Client: The site on our target, a gene transfer agent family protein from Paracoccaceae, mixes greasy helical surfaces with acidic and basic side chains. How does an antibody Fv cover the grease while accommodating the charges?

Target: MVNAYRGEVAIDVNGETQVMRLTLGALASLEARLESGSLVALVSRFEEGSFRAADLAVLISAGLGMEEDEVLRAEFGGGPMAAARAAAQLLKVTFALPEAEESQ

Starting Fv: VH: QVQLVQSGAEVKKPGSSVKVSCKASGYTFTDDAMHWVRQAPGQGLEWIGWIQPEFGYTEYNEKFKGKATITADESTNTAYMELSSLRSEDTAVYYCARLSYETKEDYWGQGTLVTVSS VL: DIQMTQSPSTLSASVGDRVTITCRSSQSLSILFLPPRLEWYQQKPGKAPKLLIYKVSNLASGVPARFSGSGSGTEFTLTISSLQPDDFATYYCFQRRFLPYTFGQGTKVEVK

This is the structural model for those sequences.
């Protein structure tokens, strides 16, 4: 069971349901992996619908703690569209006031 | 250069459906989302949704879920929006648009008037 | 949904006037360190909208310098420093921070 207030998103990877979360450490790793100002640019590409496969790999890698190459080789339940949806949802829950109010 | 050419005006009866097309040229179709926006006669602009053509990933305004279905065909560089169960309040001009900050420009189709009348 | 409220709804002005249009969002358009995604569009009768300003204050390509945008949080403005004949049109603000994306109701700038 995932908790959106904690920034959790479920994703089906290689036949197993996994939970993605952008922890503080994952965000720090993303900042280091991406050049200065690049996290804002990444989020913008998802908001604009201009994201690419590399963007999905970077984000899902950070969310799961998997290597990017491993993400690119993985089988996602529902295919690449489902992976894209989960990645977009991860950004939405992480940056949409995940600690506001408890509703469940 | 960049052009978005929409299908022609439609007159439809209540309860029917319509599929509006938007053919893109002058840029790589899969690089950016294609947005759909409507404007009822004498009214303001209303965002319907967008599609990222490479993945077929869509986002919809909740108001239009179940009413509008947005798709894309990479082989023809064409986006589509289908409106189902048409009612008179669906009468509007429907625009497709490429809205990208990277280019500092926007490109809009010419608009497609859909008129729903008995 | 984020409601975008423009004021005034209609504005009568003469060529050469300074015109200011405001747009208020029902919630702040900033999240953490992410900047507001607020745009201004111009529309003339029978034509598609045209982007003037993106990300609050950046001029779109080919837009005259007499147009400027400013604001933060919940309040944003479009200013035309010296109104020209080509500027009589309807103006919309548009937010792309929170789904669903929403337009303001529009401000018609018409000849006095």

Consultant: We can take it mutant by mutant, comparing each with the incumbent, the best design so far. All structures and binding effects here are predictions, and none is a measurement. Numbering is sequential along each chain. Binder residues are labelled heavy or light; the rest are the target's.

Client: Heavy Tyr57 rests on Phe51, Ala84, Arg85 and Ala88, and light Tyr101 hydrogen-bonds to the Glu47 backbone. Does heavy Y57D with light Y101H bind more tightly?

Consultant: No, far less tightly, by prediction, and no reliable pose emerges. Aspartate probably suits that largely nonpolar patch poorly, but either edit could be responsible.

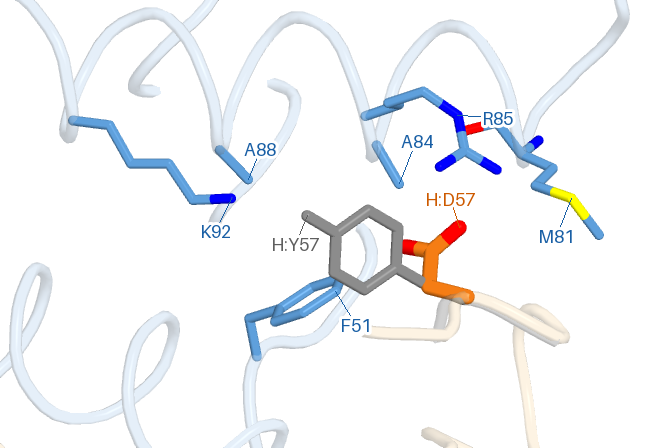
Heavy Y57D overlaid on the earlier pose near Phe51, Ala84 and Arg85, with the old side chain gray, the new orange and the target's residues blue. Only one of the repeated predictions is pictured each time, with dashes for its possible hydrogen bonds; the discussion ignores those that don't recur across predictions.

Client: Light Ile31 touches Phe95, and light Arg97 forms a salt bridge with Glu47. Give the expected outcome of light I31P with light R97E.

Consultant: Likely much impaired, with no dependable pose. Glutamate could repel Glu47 and proline could distort its loop; the two effects can't be separated.

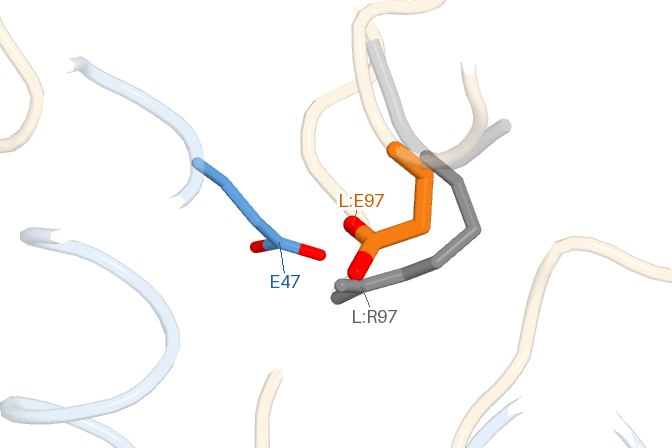
Light R97E overlaid on the earlier pose beside Glu47.

Client: Heavy Phe55 lies against Phe51, Arg52, Ala53 and Leu56. If we make heavy F55L, do we lose affinity?

Consultant: Yes, predicted affinity falls, and the pose is uncertain. Leucine keeps the grease but perhaps cannot cover what the broad, flat ring does.

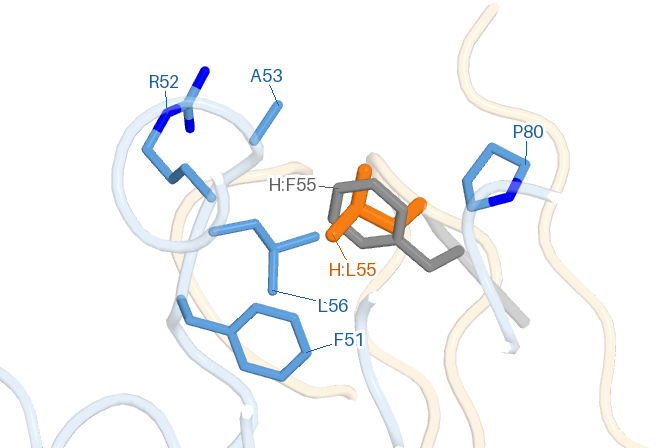
Heavy F55L with Phe51, Arg52, Ala53 and Leu56.

Client: Back to heavy Tyr57, on Phe51 and the helix bearing Arg85. Tell me whether heavy Y57R improves affinity.

Consultant: No, computed affinity drops sharply, without a credible pose. A positive charge beside Arg85, on a mostly nonpolar surface, is plausibly costly.

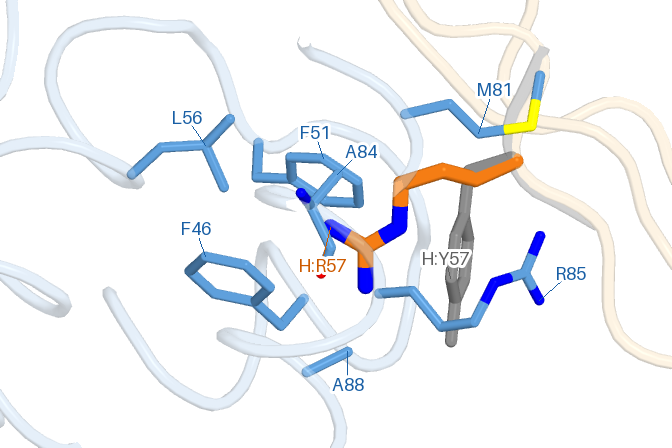
Heavy Y57R overlaid on the earlier pose near Phe51, Ala84 and Arg85.

Client: Light Arg96 only grazes Glu48. Does light R96T bind more tightly?

Consultant: No, about as tightly in the model. Threonine makes no lasting contact, suggesting the arginine contributes little.

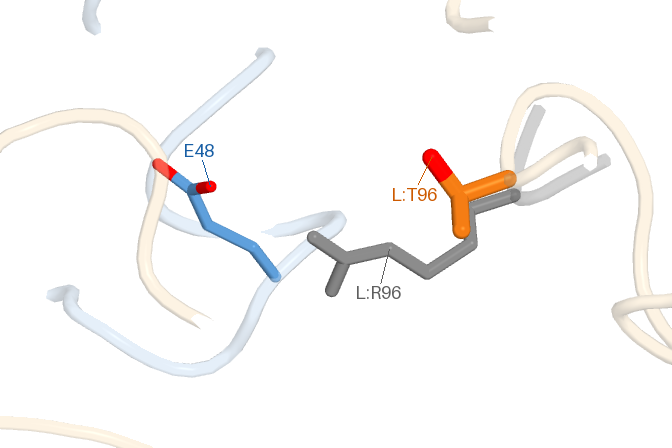
Light R96T with Glu48.

Client: Light Leu34 nestles against Val40, Val43 and Phe95. What is expected of light L34V?

Consultant: Binding is likely much impaired, and no pose is trustworthy. Valine is shorter and branches near the backbone, so it may not reach into this hydrophobic patch.

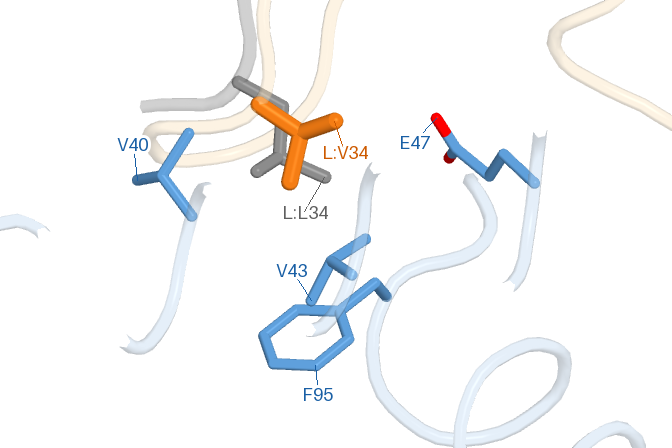
Light L34V with Val40, Val43 and Phe95.

Client: Light Arg37 leans on Glu47 and pairs with both it and Glu48, while light Arg96 skims Glu48. With light R37K and light R96L, do we lose affinity?

Consultant: No, we are predicted to gain it, making this the incumbent. Lysine keeps both salt bridges and lies against Glu48, leucine just brushes the two glutamates, and light Pro35 now meets Val40. The slimmer cation may fit better, though neither edit can be credited alone.

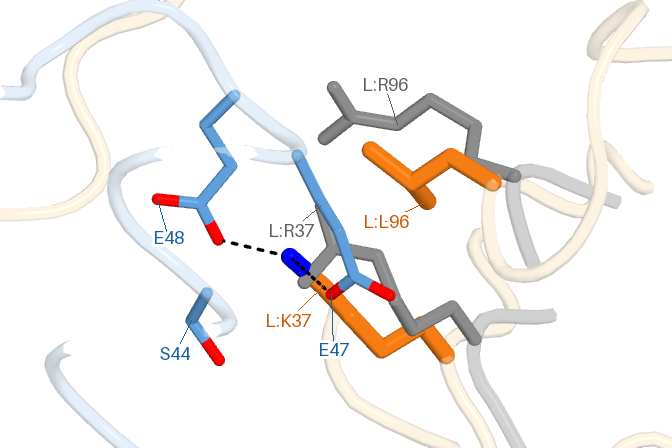
Light R37K and light R96L with Ser44, Glu47 and Glu48.

Client: Heavy Tyr57 still covers Phe51, Ala84, Arg85 and Ala88. Does heavy Y57M improve affinity?

Consultant: Yes, modelled affinity improves, and the edit joins the incumbent. Methionine keeps those contacts except Ala88. Heavy His35 gains contact with Glu48, heavy Tyr101 reaches Ser44, and heavy Trp50 hydrogen-bonds to the Glu47 backbone, while heavy Ala33 loses its backbone bond to Gly49. Unlike aspartate or arginine, this flexible chain is uncharged, and may let the surrounding loops settle.

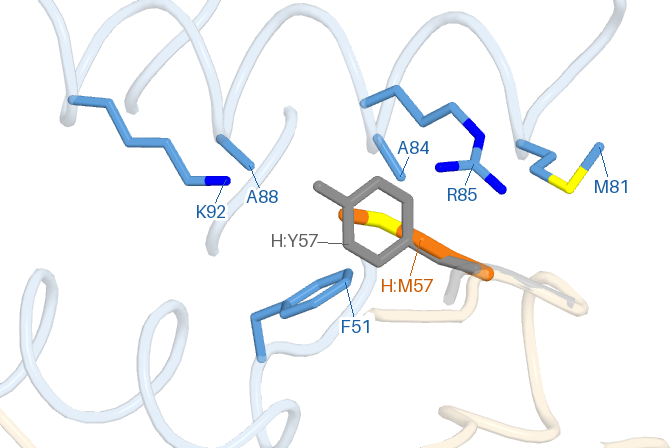
Heavy Y57M with Phe51, Ala84, Arg85 and Ala88.

Client: Light Phe98 sits on Pro98. Does light F98E bind more tightly?

Consultant: No, less tightly, the prediction says. Glutamate finds no stable partner, and heavy His35 leaves Glu48. Aromatic rings pack well on proline, so losing that contact is a plausible cause.

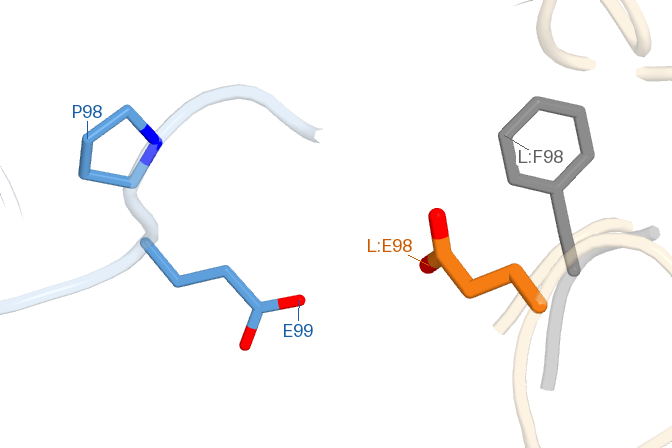
Light F98E with Pro98 and Glu99.

Client: Light Leu34 now contacts Val40 and Val43. Give the expected outcome of light L34N.

Consultant: Likely much impaired, with no convincing pose. Asparagine is near leucine's size but polar. Taken with valine, it suggests this spot needs both reach and grease.

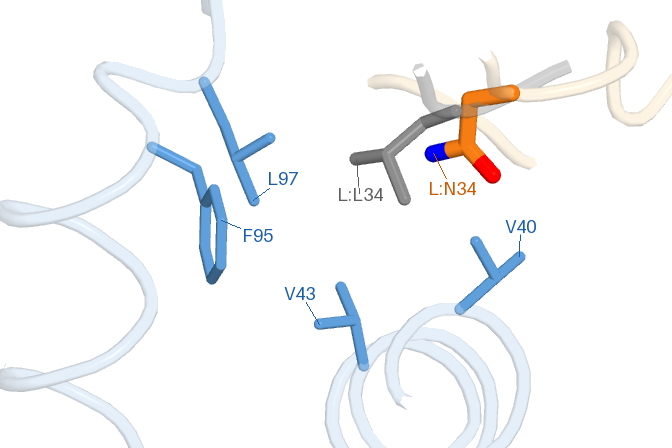
Light L34N with Val40, Val43 and Phe95.

Client: Heavy Gln52 touches Gly49 and Phe51 and hydrogen-bonds to the Phe51 backbone. If we make heavy Q52N, do we lose affinity?

Consultant: No, the model has us gaining it, so this becomes the incumbent. Asparagine still touches Phe51 and bonds to the backbones of both Gly49 and Phe51. The shorter amide seems better spaced for this loop, although light Glu39 now lies near the like-charged Glu48.

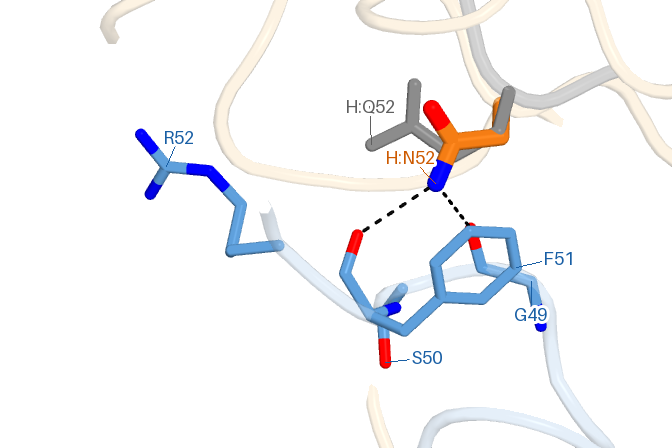
Heavy Q52N with Gly49, Ser50 and Phe51.

Client: Light Tyr101 lies against Glu47 and hydrogen-bonds to its backbone. Does light Y101F improve affinity?

Consultant: No, predicted affinity is steady, and the incumbent stays. Phenylalanine hardly meets Glu47. Heavy Glu102 gains Ala41, but several contacts go, including heavy Glu59's salt bridge with Lys92. The hydroxyl appears dispensable.

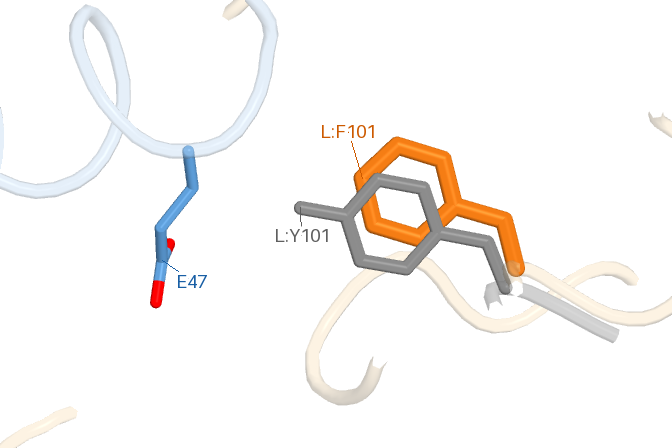
Light Y101F with Glu47.

Client: Heavy Glu102 brushes Ala41 and Arg45, and light Ile31 now rests on Leu97. Does heavy E102Y with light I31V bind more tightly?

Consultant: No, about as tightly, as computed. Tyrosine covers Ala41 and Arg45 and hydrogen-bonds to the latter, while valine keeps Leu97. The contacts don't explain why nothing is gained.

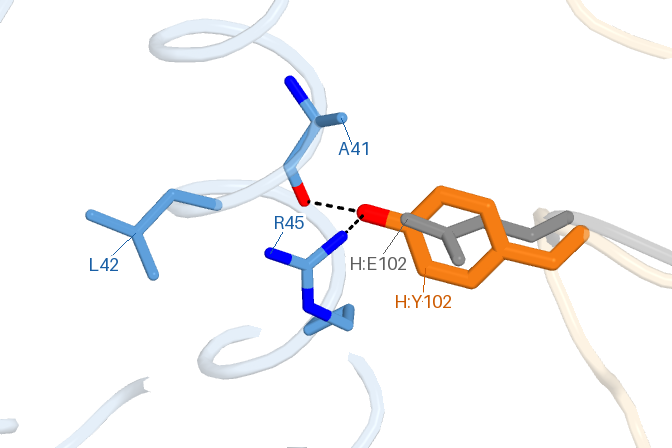
Heavy E102Y with Ala41, Leu42 and Arg45.

Client: Heavy Ser100 scarcely reaches Glu48. What is expected of heavy S100L?

Consultant: Binding is likely comparable. Leucine holds no steady contact. Heavy Tyr101 loses Ser44 while light Glu39 moves away from Glu48, which may offset it.

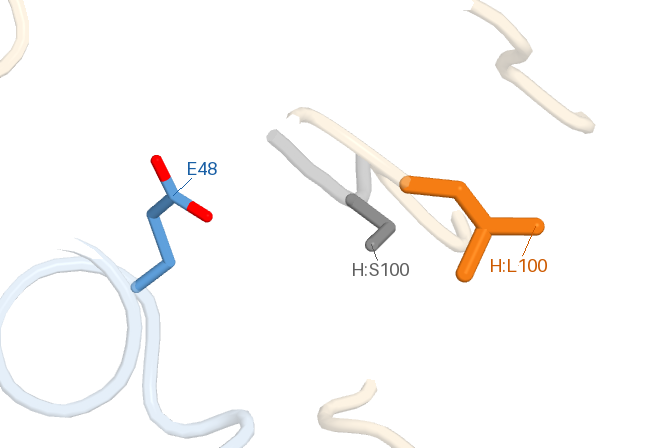
Heavy S100L with Glu48.

Client: Heavy Asp32 just grazes Ser50, as heavy Ser100 does Glu48. With heavy D32F and heavy S100L together, do we lose affinity?

Consultant: No, predicted affinity is kept, but the incumbent stands. Both new side chains stay marginal, probably leaving their grease little to cover. Heavy Ala33's backbone gains a hydrogen bond to Ser50, while heavy Glu54 loses its salt bridge with Arg52.

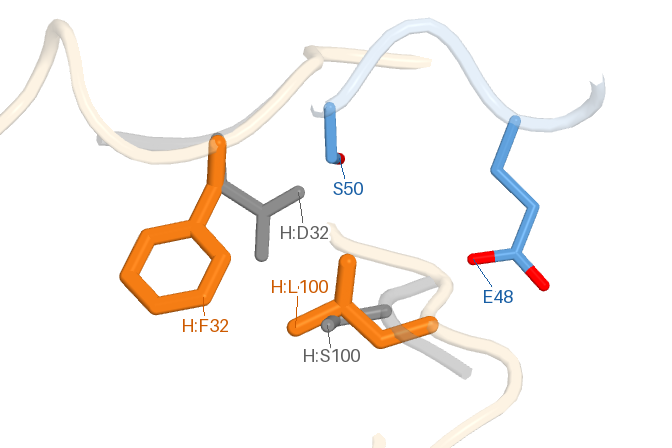
Heavy D32F and heavy S100L with Glu48 and Ser50.

Client: Light Pro100 makes only glancing contact with Ala100. Tell me whether light P100D improves affinity.

Consultant: No, modelled affinity drops steeply. Aspartate has no steady partner and contacts rearrange: light Phe98 and light Leu99 engage Glu47, while heavy His35 loses Glu48 and heavy Glu59 loses Lys92. Proline may matter by holding the loop's shape.

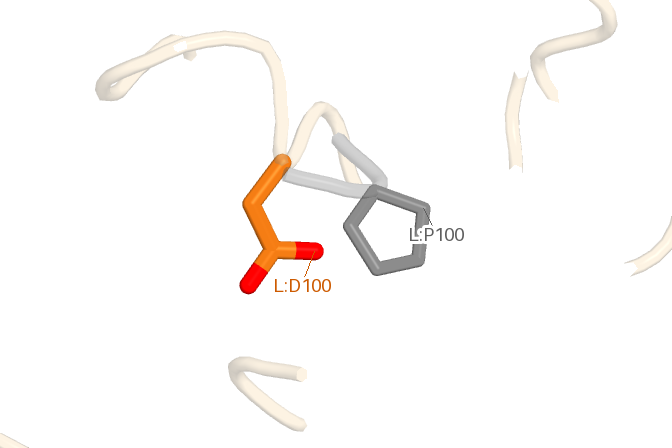
Light P100D, with the old binder overlaid on the new pose and no target residue near enough to draw.

Client: Heavy Glu59 forms a salt bridge with Lys92. Does heavy E59Y bind more tightly?

Consultant: No, far less tightly, by prediction. Tyrosine merely skims Glu99 and Ala100, and heavy His35 loses Glu48. The broken bridge may contribute, but light Y101F loses it without evident cost, so the ring's bulk may matter too.

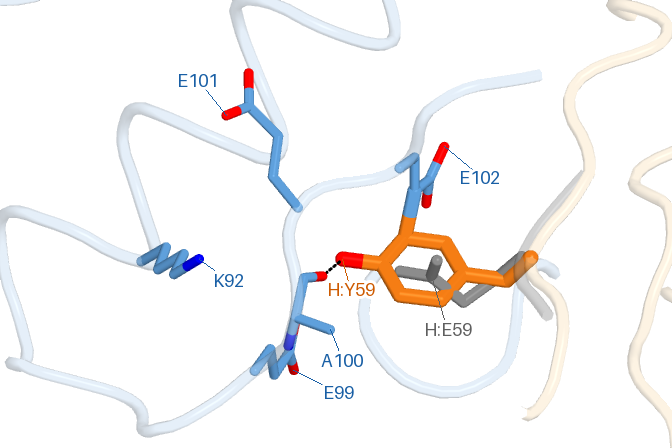
Heavy E59Y with Lys92, Glu99 and Ala100.

Client: Which design is best overall?

Consultant: The one carrying light R37K, light R96L, heavy Y57M and heavy Q52N. It is predicted to bind far better than the start, with moderate confidence in the modelled interface.

Final Fv: VH: QVQLVQSGAEVKKPGSSVKVSCKASGYTFTDDAMHWVRQAPGQGLEWIGWINPEFGMTEYNEKFKGKATITADESTNTAYMELSSLRSEDTAVYYCARLSYETKEDYWGQGTLVTVSS VL: DIQMTQSPSTLSASVGDRVTITCRSSQSLSILFLPPKLEWYQQKPGKAPKLLIYKVSNLASGVPARFSGSGSGTEFTLTISSLQPDDFATYYCFQLRFLPYTFGQGTKVEVK

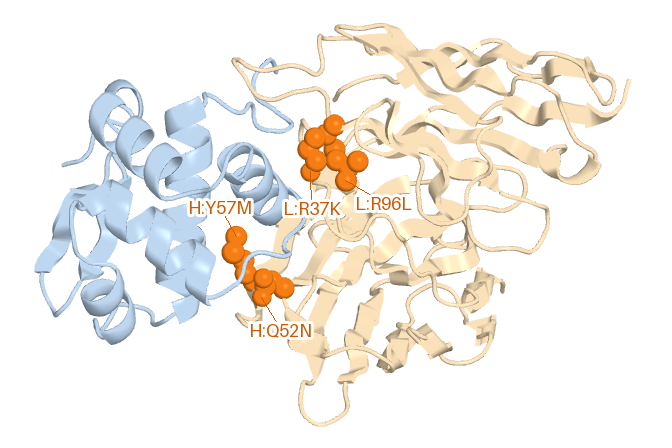
The final complex, with the target pale blue, the binder pale orange and side chains that differ from the start as orange spheres.

Client: So what does this target want?

Consultant: The predictions favor nonpolar cover on two patches. Around Phe51, that means an aromatic ring at heavy 55 and flexible, uncharged methionine at heavy 57. At Val40, Val43 and Phe95, it means the greasy run of light Leu32, light Phe33 and light Leu34, with leucine's full reach at the last.

They also favor matched polar groups: light Lys37 and light Arg97 facing Glu47, with the lysine also serving Glu48, and heavy Asn52's short amide on the Gly49 and Phe51 backbones. Keep heavy Glu59 opposite Lys92, light Phe98 on Pro98, and light Pro100 in its loop.

They count against charge at heavy 57, shorter or polar residues at light 34, and acids at light 98, light 100 and probably light 97. Extra bulk at heavy 32, heavy 100 or heavy 102 brings no predicted gain in these mutants.